The target was a bacterial N-acetylglutamate synthase.

Target sequence: MNYQGKSFRPISNSDNGETSEETLFHYQQEGNILTCEYAGGKIIKGHLIGLVDREGKINMRYHQVNTSGELMTGICHSVPEKMENGKIRLHETWQWTSGDQSKGNSVLEEI

Starting binder sequence: SNFSYSIDDNGLILSSDLFTFMHYLLFNDEDFGKEFARLFQAGDDEGAIRLQFKYFKKQFSEIEEDVLWKSVKRMFEEKKGVIGDLVDIYLAQ

Here is the predicted structure of the unmutated complex.
């Protein structure tokens, strides 16, 4: 699966997450390397890099500055689900590698 | 939390909407996550579907039970591969 030029919107996230429905992810992909810069919600500026496998699963590392001025980092595993209308939902399982190192889940939906 | 859903032309809940709730349960309810992963890895599909139904009844209590059962069963069968991907992530933690 190739995410180049696909865009996603969060439709849910755990309370300890920093995204909101305003945090849009416009993905770029070259080969199996996925990248994205994003902002919105509690995020002033964020960046991720990930590896995409043949099934479209993504293993990501991200870092971002939040509205409190803190530098936050984490890991995320993303699993693609094709919906009945042909658009993709990304089911994400993440963990902070900074701060309290807590875990959470989010869902993104293709715009 | 609040998990919206749509009803399809056959009168069943869209599988993608139920799958979203299943993803939440797997990683946010320790009793469900542990037991579902065990049943799924053992190949006990009937047990896994019944466990999903038990938990989904609590969340979607306004849905008639026969409709919910058929919807959960269909979701499991249609999305078994992607469910497996989530279970693999769950177990790797």
């Amino acid at each position: 699966m190739n995410y180049q030029g696909k865009s996603f919107r969060p439709i849910s996230n755990s309370d300890n997450g920093e995204t909101s429905e305003e945090t849009l992810f416009h993905y770029q992909q070259e080969g199996n390397i996925l990248t994205c810069e994003y902002a919105g919600g509690k995020i002033i500026k964020g960046h991720l890099i990930g590896l995409v496998d043949r099934e479209g699963k993504i293993n990501m590392r991200y870092h971002q500055v939040n509205t409190s001025g803190e530098l936050m980092t984490g890991i995320c595993h993303s699993v693609p689900e094709k919906m009945e209308n042909g658009k993709i939902r990304l089911h994400e399982t993440w963990q902070w590698t900074s701060g309290d190192q807590s875990k959470g889940n989010s869902v993104l939906e293709e715009i | 939390s609040n998990f919206s859903y749509s009803i399809d032309d056959n009168g069943l809940i869209l599988s993608s909407d139920l799958f979203t709730f299943m993803h939440y349960l797997l990683f946010n309810d320790e009793d469900f996550g542990k037991e579902f992963a065990r049943l799924f890895q053992a190949g006990d599909d009937e047990g896994a579907i019944r466990l999903q139904f038990k938990y989904f009844k609590k969340q979607f209590s306004e849905i008639e039970e026969d409709v919910l059962w058929k919807s959960v069963k269909r979701m499991f069968e249609e999305k078994k591969g992607v469910i497996g991907d989530l279970v693999d992530i769950y177990l790797a933690q």

All structures and binding effects described here were computed, and only experiments could confirm them.

## Variant 1: L14K+H23Y+I89L

With L14K+H23Y+I89L, the binder was predicted to bind far worse than the starting design, the first reference. Binder Leu14, in a loop, had touched target Glu84; His23, on helix 1, had hydrogen-bonded to target His91; and Ile89, on helix 4, had rested against target His77 and Thr93. The variant could not be placed reliably, and no single change could be blamed.

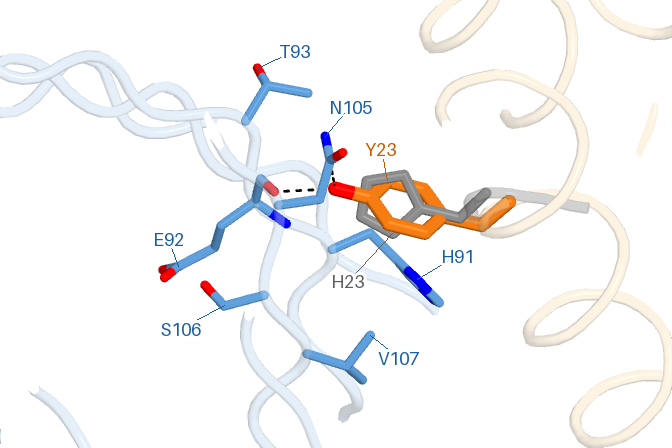
H23Y near target His91, Thr93 and Asn105, with the old side chain gray, the new one orange and target residues blue. Only one of the repeated predictions is pictured each time, with dashes for its possible hydrogen bonds; the description keeps to bonds found in a majority of the models.

## Variant 2: F27Q+D85N+Q93E

Predicted binding was also far worse for F27Q+D85N+Q93E, which had no dependable bound structure. The changes removed the ring of binder Phe27 (helix 1) from target Thr93 and Asn105, neutralized Asp85 (helix 4), which had paired with target Lys57, and charged the binder's peripheral Gln93. Their effects could not be separated.

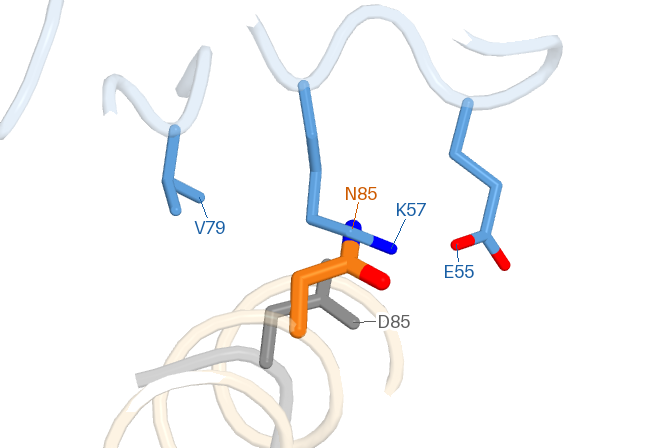
D85N beside target Glu55, Lys57 and Val79.

## Variant 3: S1Q

S1Q was predicted to bind better and became the reference. Neither serine nor glutamine at the binder's N-terminus made lasting contact with the target, so the contacts did not explain the gain.

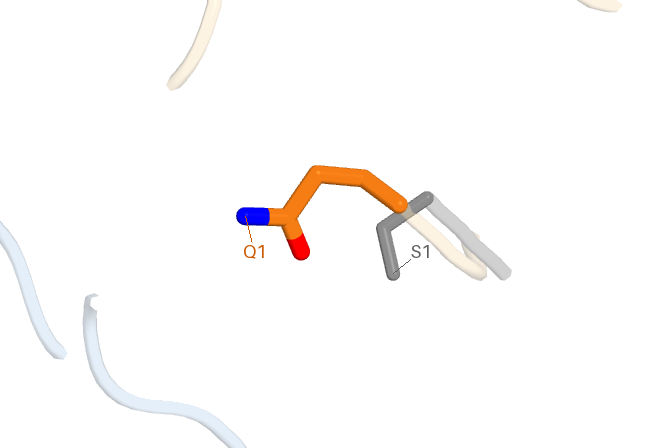
S1Q, with no target residue near enough to draw.

## Variant 4: I89T

I89T left predicted binding about the same and was not kept. The smaller, more polar threonine still met target His77 and Thr93, although binder Phe27 lost touch with target Asn105. This site apparently did not require isoleucine's hydrophobic bulk.

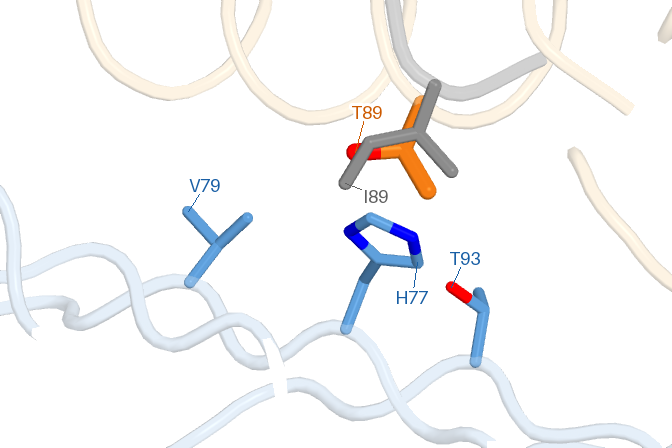
I89T near target His77, Val79 and Thr93.

## Variant 5: F19H

F19H alone made the binder far worse in the prediction. Binder Phe19, on helix 1, had lain against target Glu81 and His91; with histidine, the binding position became uncertain. A smaller, polar ring was probably a poor substitute for that broad nonpolar face.

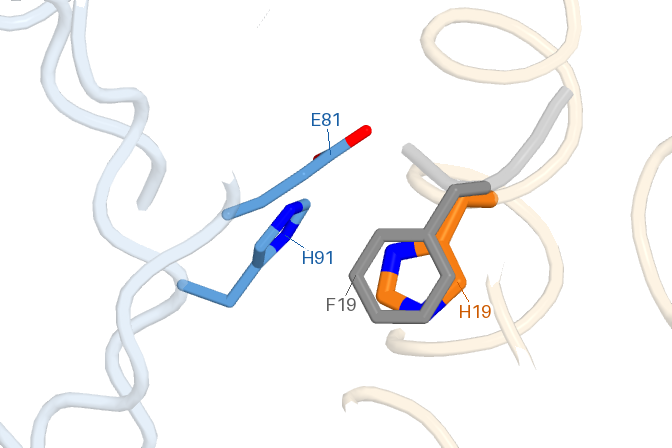
F19H beside target Glu81 and His91.

## Variant 6: S15P

The S15P variant was expected to bind worse. Binder Ser15, at the start of helix 1, had made a backbone hydrogen bond to target Glu84, whereas proline merely touched that residue. Proline has no backbone NH to donate, which likely explained the loss.

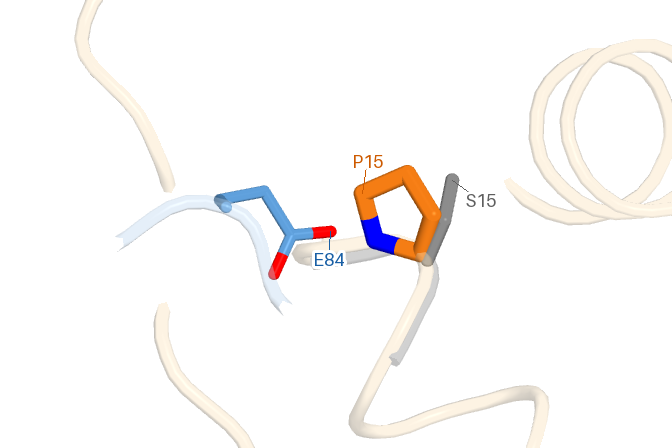
S15P next to target Glu84.

## Variant 7: F27N

Modelled binding was worse with F27N too. Asparagine still reached target Asn105 but not Thr93, and binder His23 lost its hydrogen bond to target His91. The short amide seemed unable to cover the strand surface that phenylalanine had spanned.

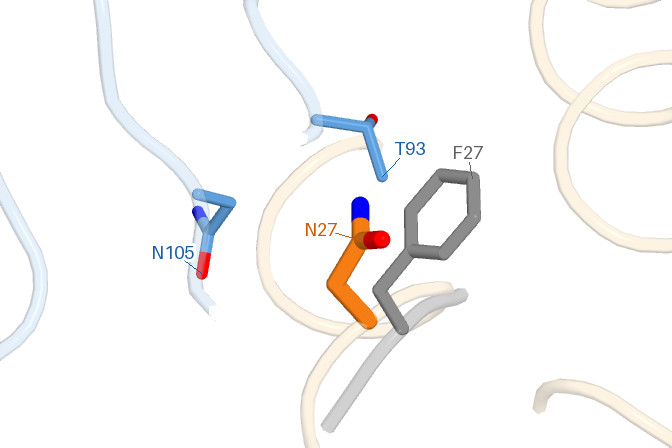
F27N near target Thr93 and Asn105.

## Variant 8: S15A+D17E+F27M

Together, S15A+D17E+F27M were predicted to bind far worse. On helix 1, Ala15 lost the backbone bond to target Glu84, Glu17 lost the salt bridge Asp17 had made with target Arg89, and Met27 retained only target Thr93. Binder Leu14 and Ser16 also lost contacts around target Met83 and Glu84, while binder Lys79 approached the like-charged Arg89. Despite new packing elsewhere, the binder appeared to have shifted unfavorably.

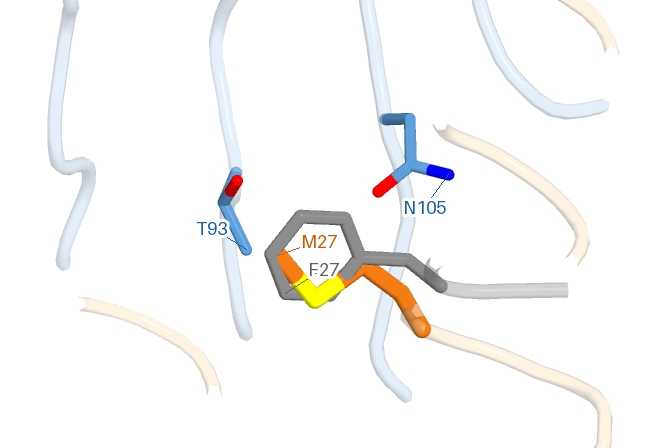
F27M near target Thr93 and Asn105.

## Variant 9: D85T

For D85T, the prediction was far worse binding. Threonine preserved packing against target Lys57 and Val79 but gave up the salt bridge to Lys57. That attraction apparently mattered more than relieving any repulsion between the aspartate and target Glu55.

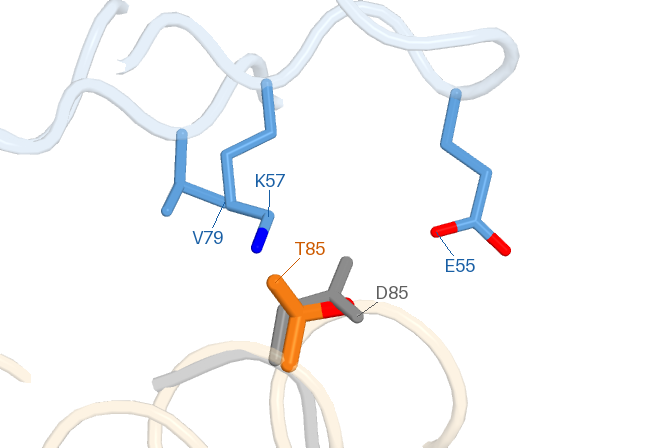
D85T among target Glu55, Lys57 and Val79.

## Variant 10: S16D+T20N+H23R

S16D+T20N+H23R, all on helix 1, gave far worse predicted binding. The original residues had hydrogen-bonded to the target: Ser16 to Glu84 and Arg89, Thr20 to Arg89, and His23 to His91. An aspartate near target Glu84 might have been repelled, but without a trustworthy complex the cause remained open.

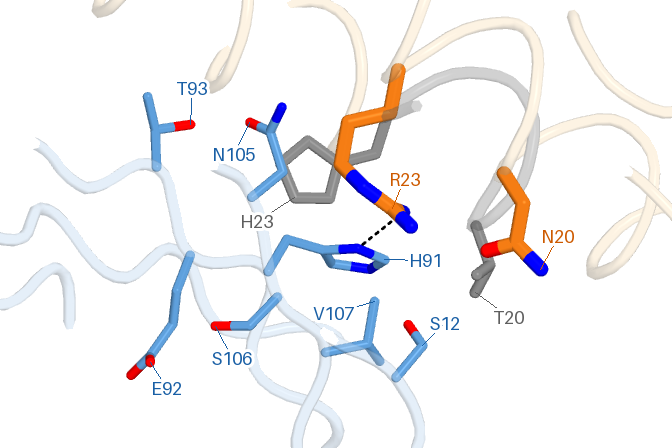
H23R and T20N near target Ser12, His91, Thr93 and Val107.

## Variant 11: D85M

D85M was computed to bind far worse, and no reliable complex emerged. Like threonine, methionine could not form a salt bridge with target Lys57, strengthening the inference that this binder position needed its negative charge.

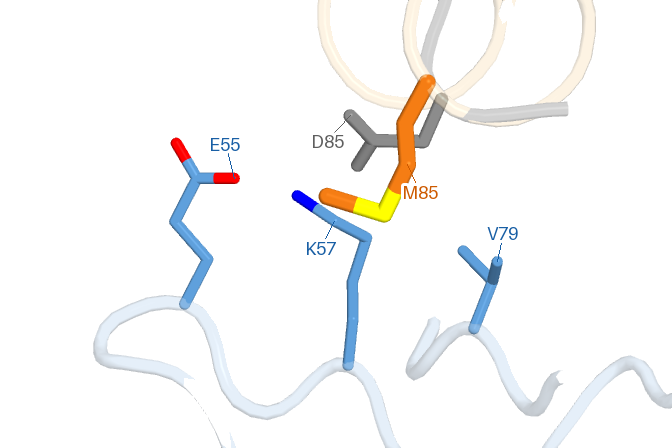
D85M, laid onto the earlier design's pose, near target Glu55, Lys57 and Val79.

## Variant 12: F19Y+F27Y+I89L

The combination F19Y+F27Y+I89L was predicted to bind far worse. It added hydroxyls to the binder rings facing target Glu81 and His91 (Phe19) and Thr93 and Asn105 (Phe27), and moved the branch point of side chain 89. Conservative as these changes looked, the variant's placement was uncertain, and none could be singled out.

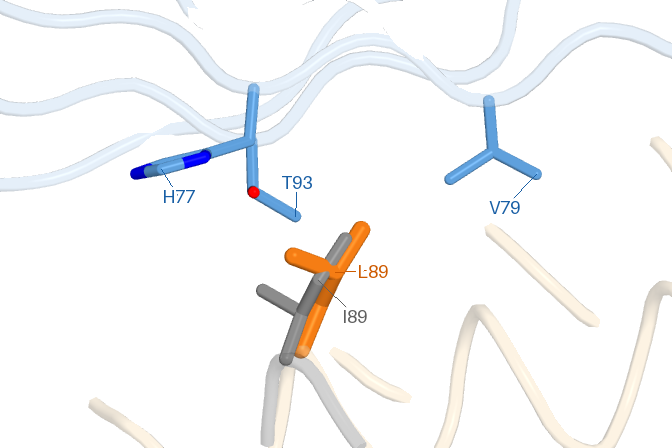
I89L near target His77, Val79 and Thr93.

## Variant 13: T20L

T20L was predicted to bind better and joined S1Q in the reference. Binder Thr20 had hydrogen-bonded to target Arg89; leucine instead nestled against target Ile11, Arg89 and Val107. Covering this largely nonpolar patch apparently outweighed losing that bond, along with the links from binder Asp17, Phe27 and Asn28 to target Arg89, Thr93 and Asn105, respectively.

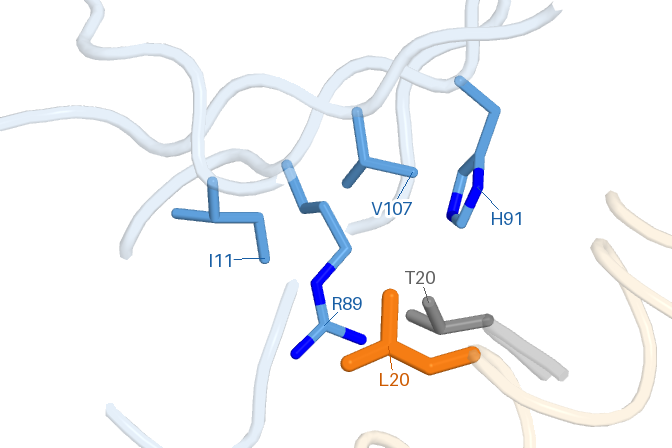
T20L among target Ile11, Arg89, His91 and Val107.

## Variant 14: I89T

On the reference containing Leu20, I89T was predicted to bind better and was kept. Threonine touched target Thr93 just as isoleucine had, but binder Leu86 now reached target His91, and binder Gln93 reached target Thr93. The smaller side chain may have let helix 4 settle closer. Since the same change had been neutral earlier, its benefit seemed to depend on Leu20.

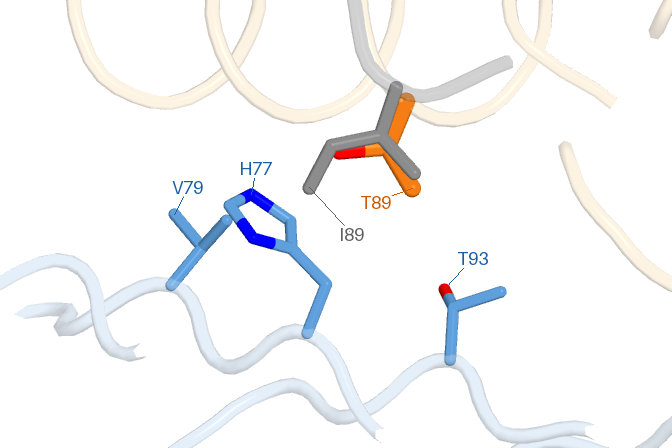
I89T near target His77, Val79 and Thr93.

## Variant 15: L14E

Predicted binding became far worse with L14E. Where binder Leu14 had rested against target Glu84, glutamate brought two negative charges together. The likely repulsion was not offset by a new hydrogen bond from binder Ser16 to target Glu81.

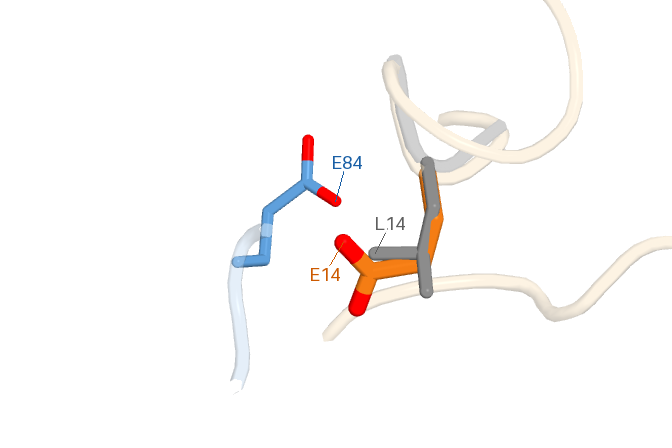
L14E next to target Glu84.

## Variant 16: L14Y+H23T+T89S

L14Y+H23T+T89S was predicted to bind better and became the reference. Binder Tyr14 maintained contact with target Glu84, and Thr23 with target His91, while Ser89 only grazed the target. Binder Phe27 regained target Thr93, and binder Gln93 hydrogen-bonded to the backbone of target Trp94 and leaned against Lys103. Smaller residues at 23 and 89 may have allowed this fit, but no change could be credited individually.

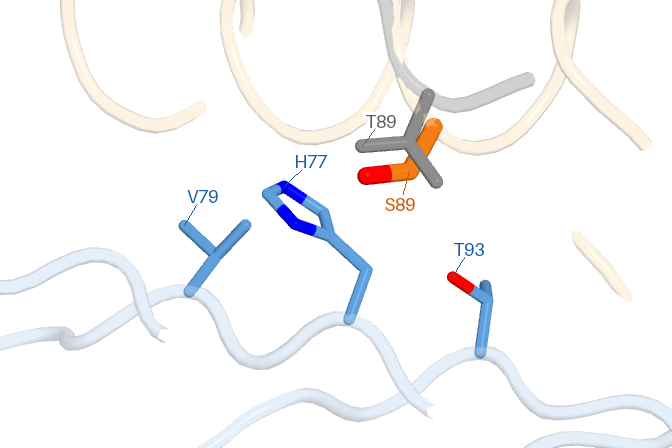
T89S near target His77, Val79 and Thr93.

## What the predictions favored

The best design carried S1Q+L14Y+T20L+H23T+I89S. It was predicted to bind far better than the start, with a confidently modelled interface.

Final binder sequence: QNFSYSIDDNGLIYSSDLFLFMTYLLFNDEDFGKEFARLFQAGDDEGAIRLQFKYFKKQFSEIEEDVLWKSVKRMFEEKKGVIGDLVDSYLAQ

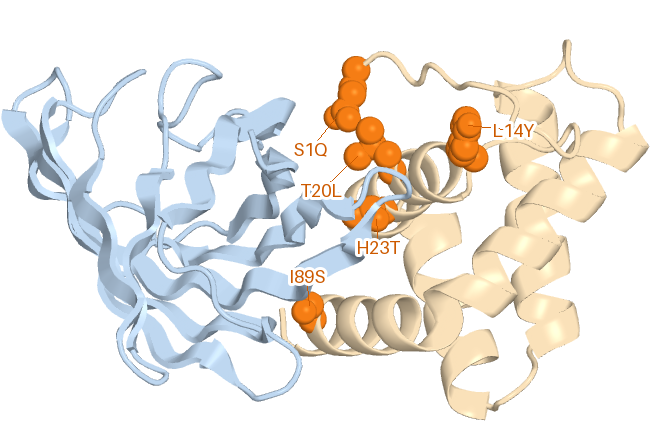
The whole final complex, with the target pale blue, the binder pale orange and side chains that differ from the start as orange spheres.

The predictions favored large nonpolar side chains on helix 1, laid across the target's strands: Phe19 against Glu81 and His91, Leu20 against Ile11, Arg89 and Val107, and Phe27 against Thr93 and Asn105. Around target Glu84, they favored an uncharged leucine or tyrosine at binder position 14 and backbone hydrogen bonds from Ser15 and Ser16.

On helix 4, they favored an acidic Asp85 facing target Lys57 and, once Leu20 was present, a small polar residue at 89. Binder Lys79 paired with target Glu81, Leu86 covered target Val79 and His91, and Gln93 bonded to the target backbone, though none of these was tested alone.

The changes to avoid, by these predictions, were a negative charge at binder position 14, proline at 15, smaller polar replacements for Phe19 or Phe27, and loss of the charge at 85.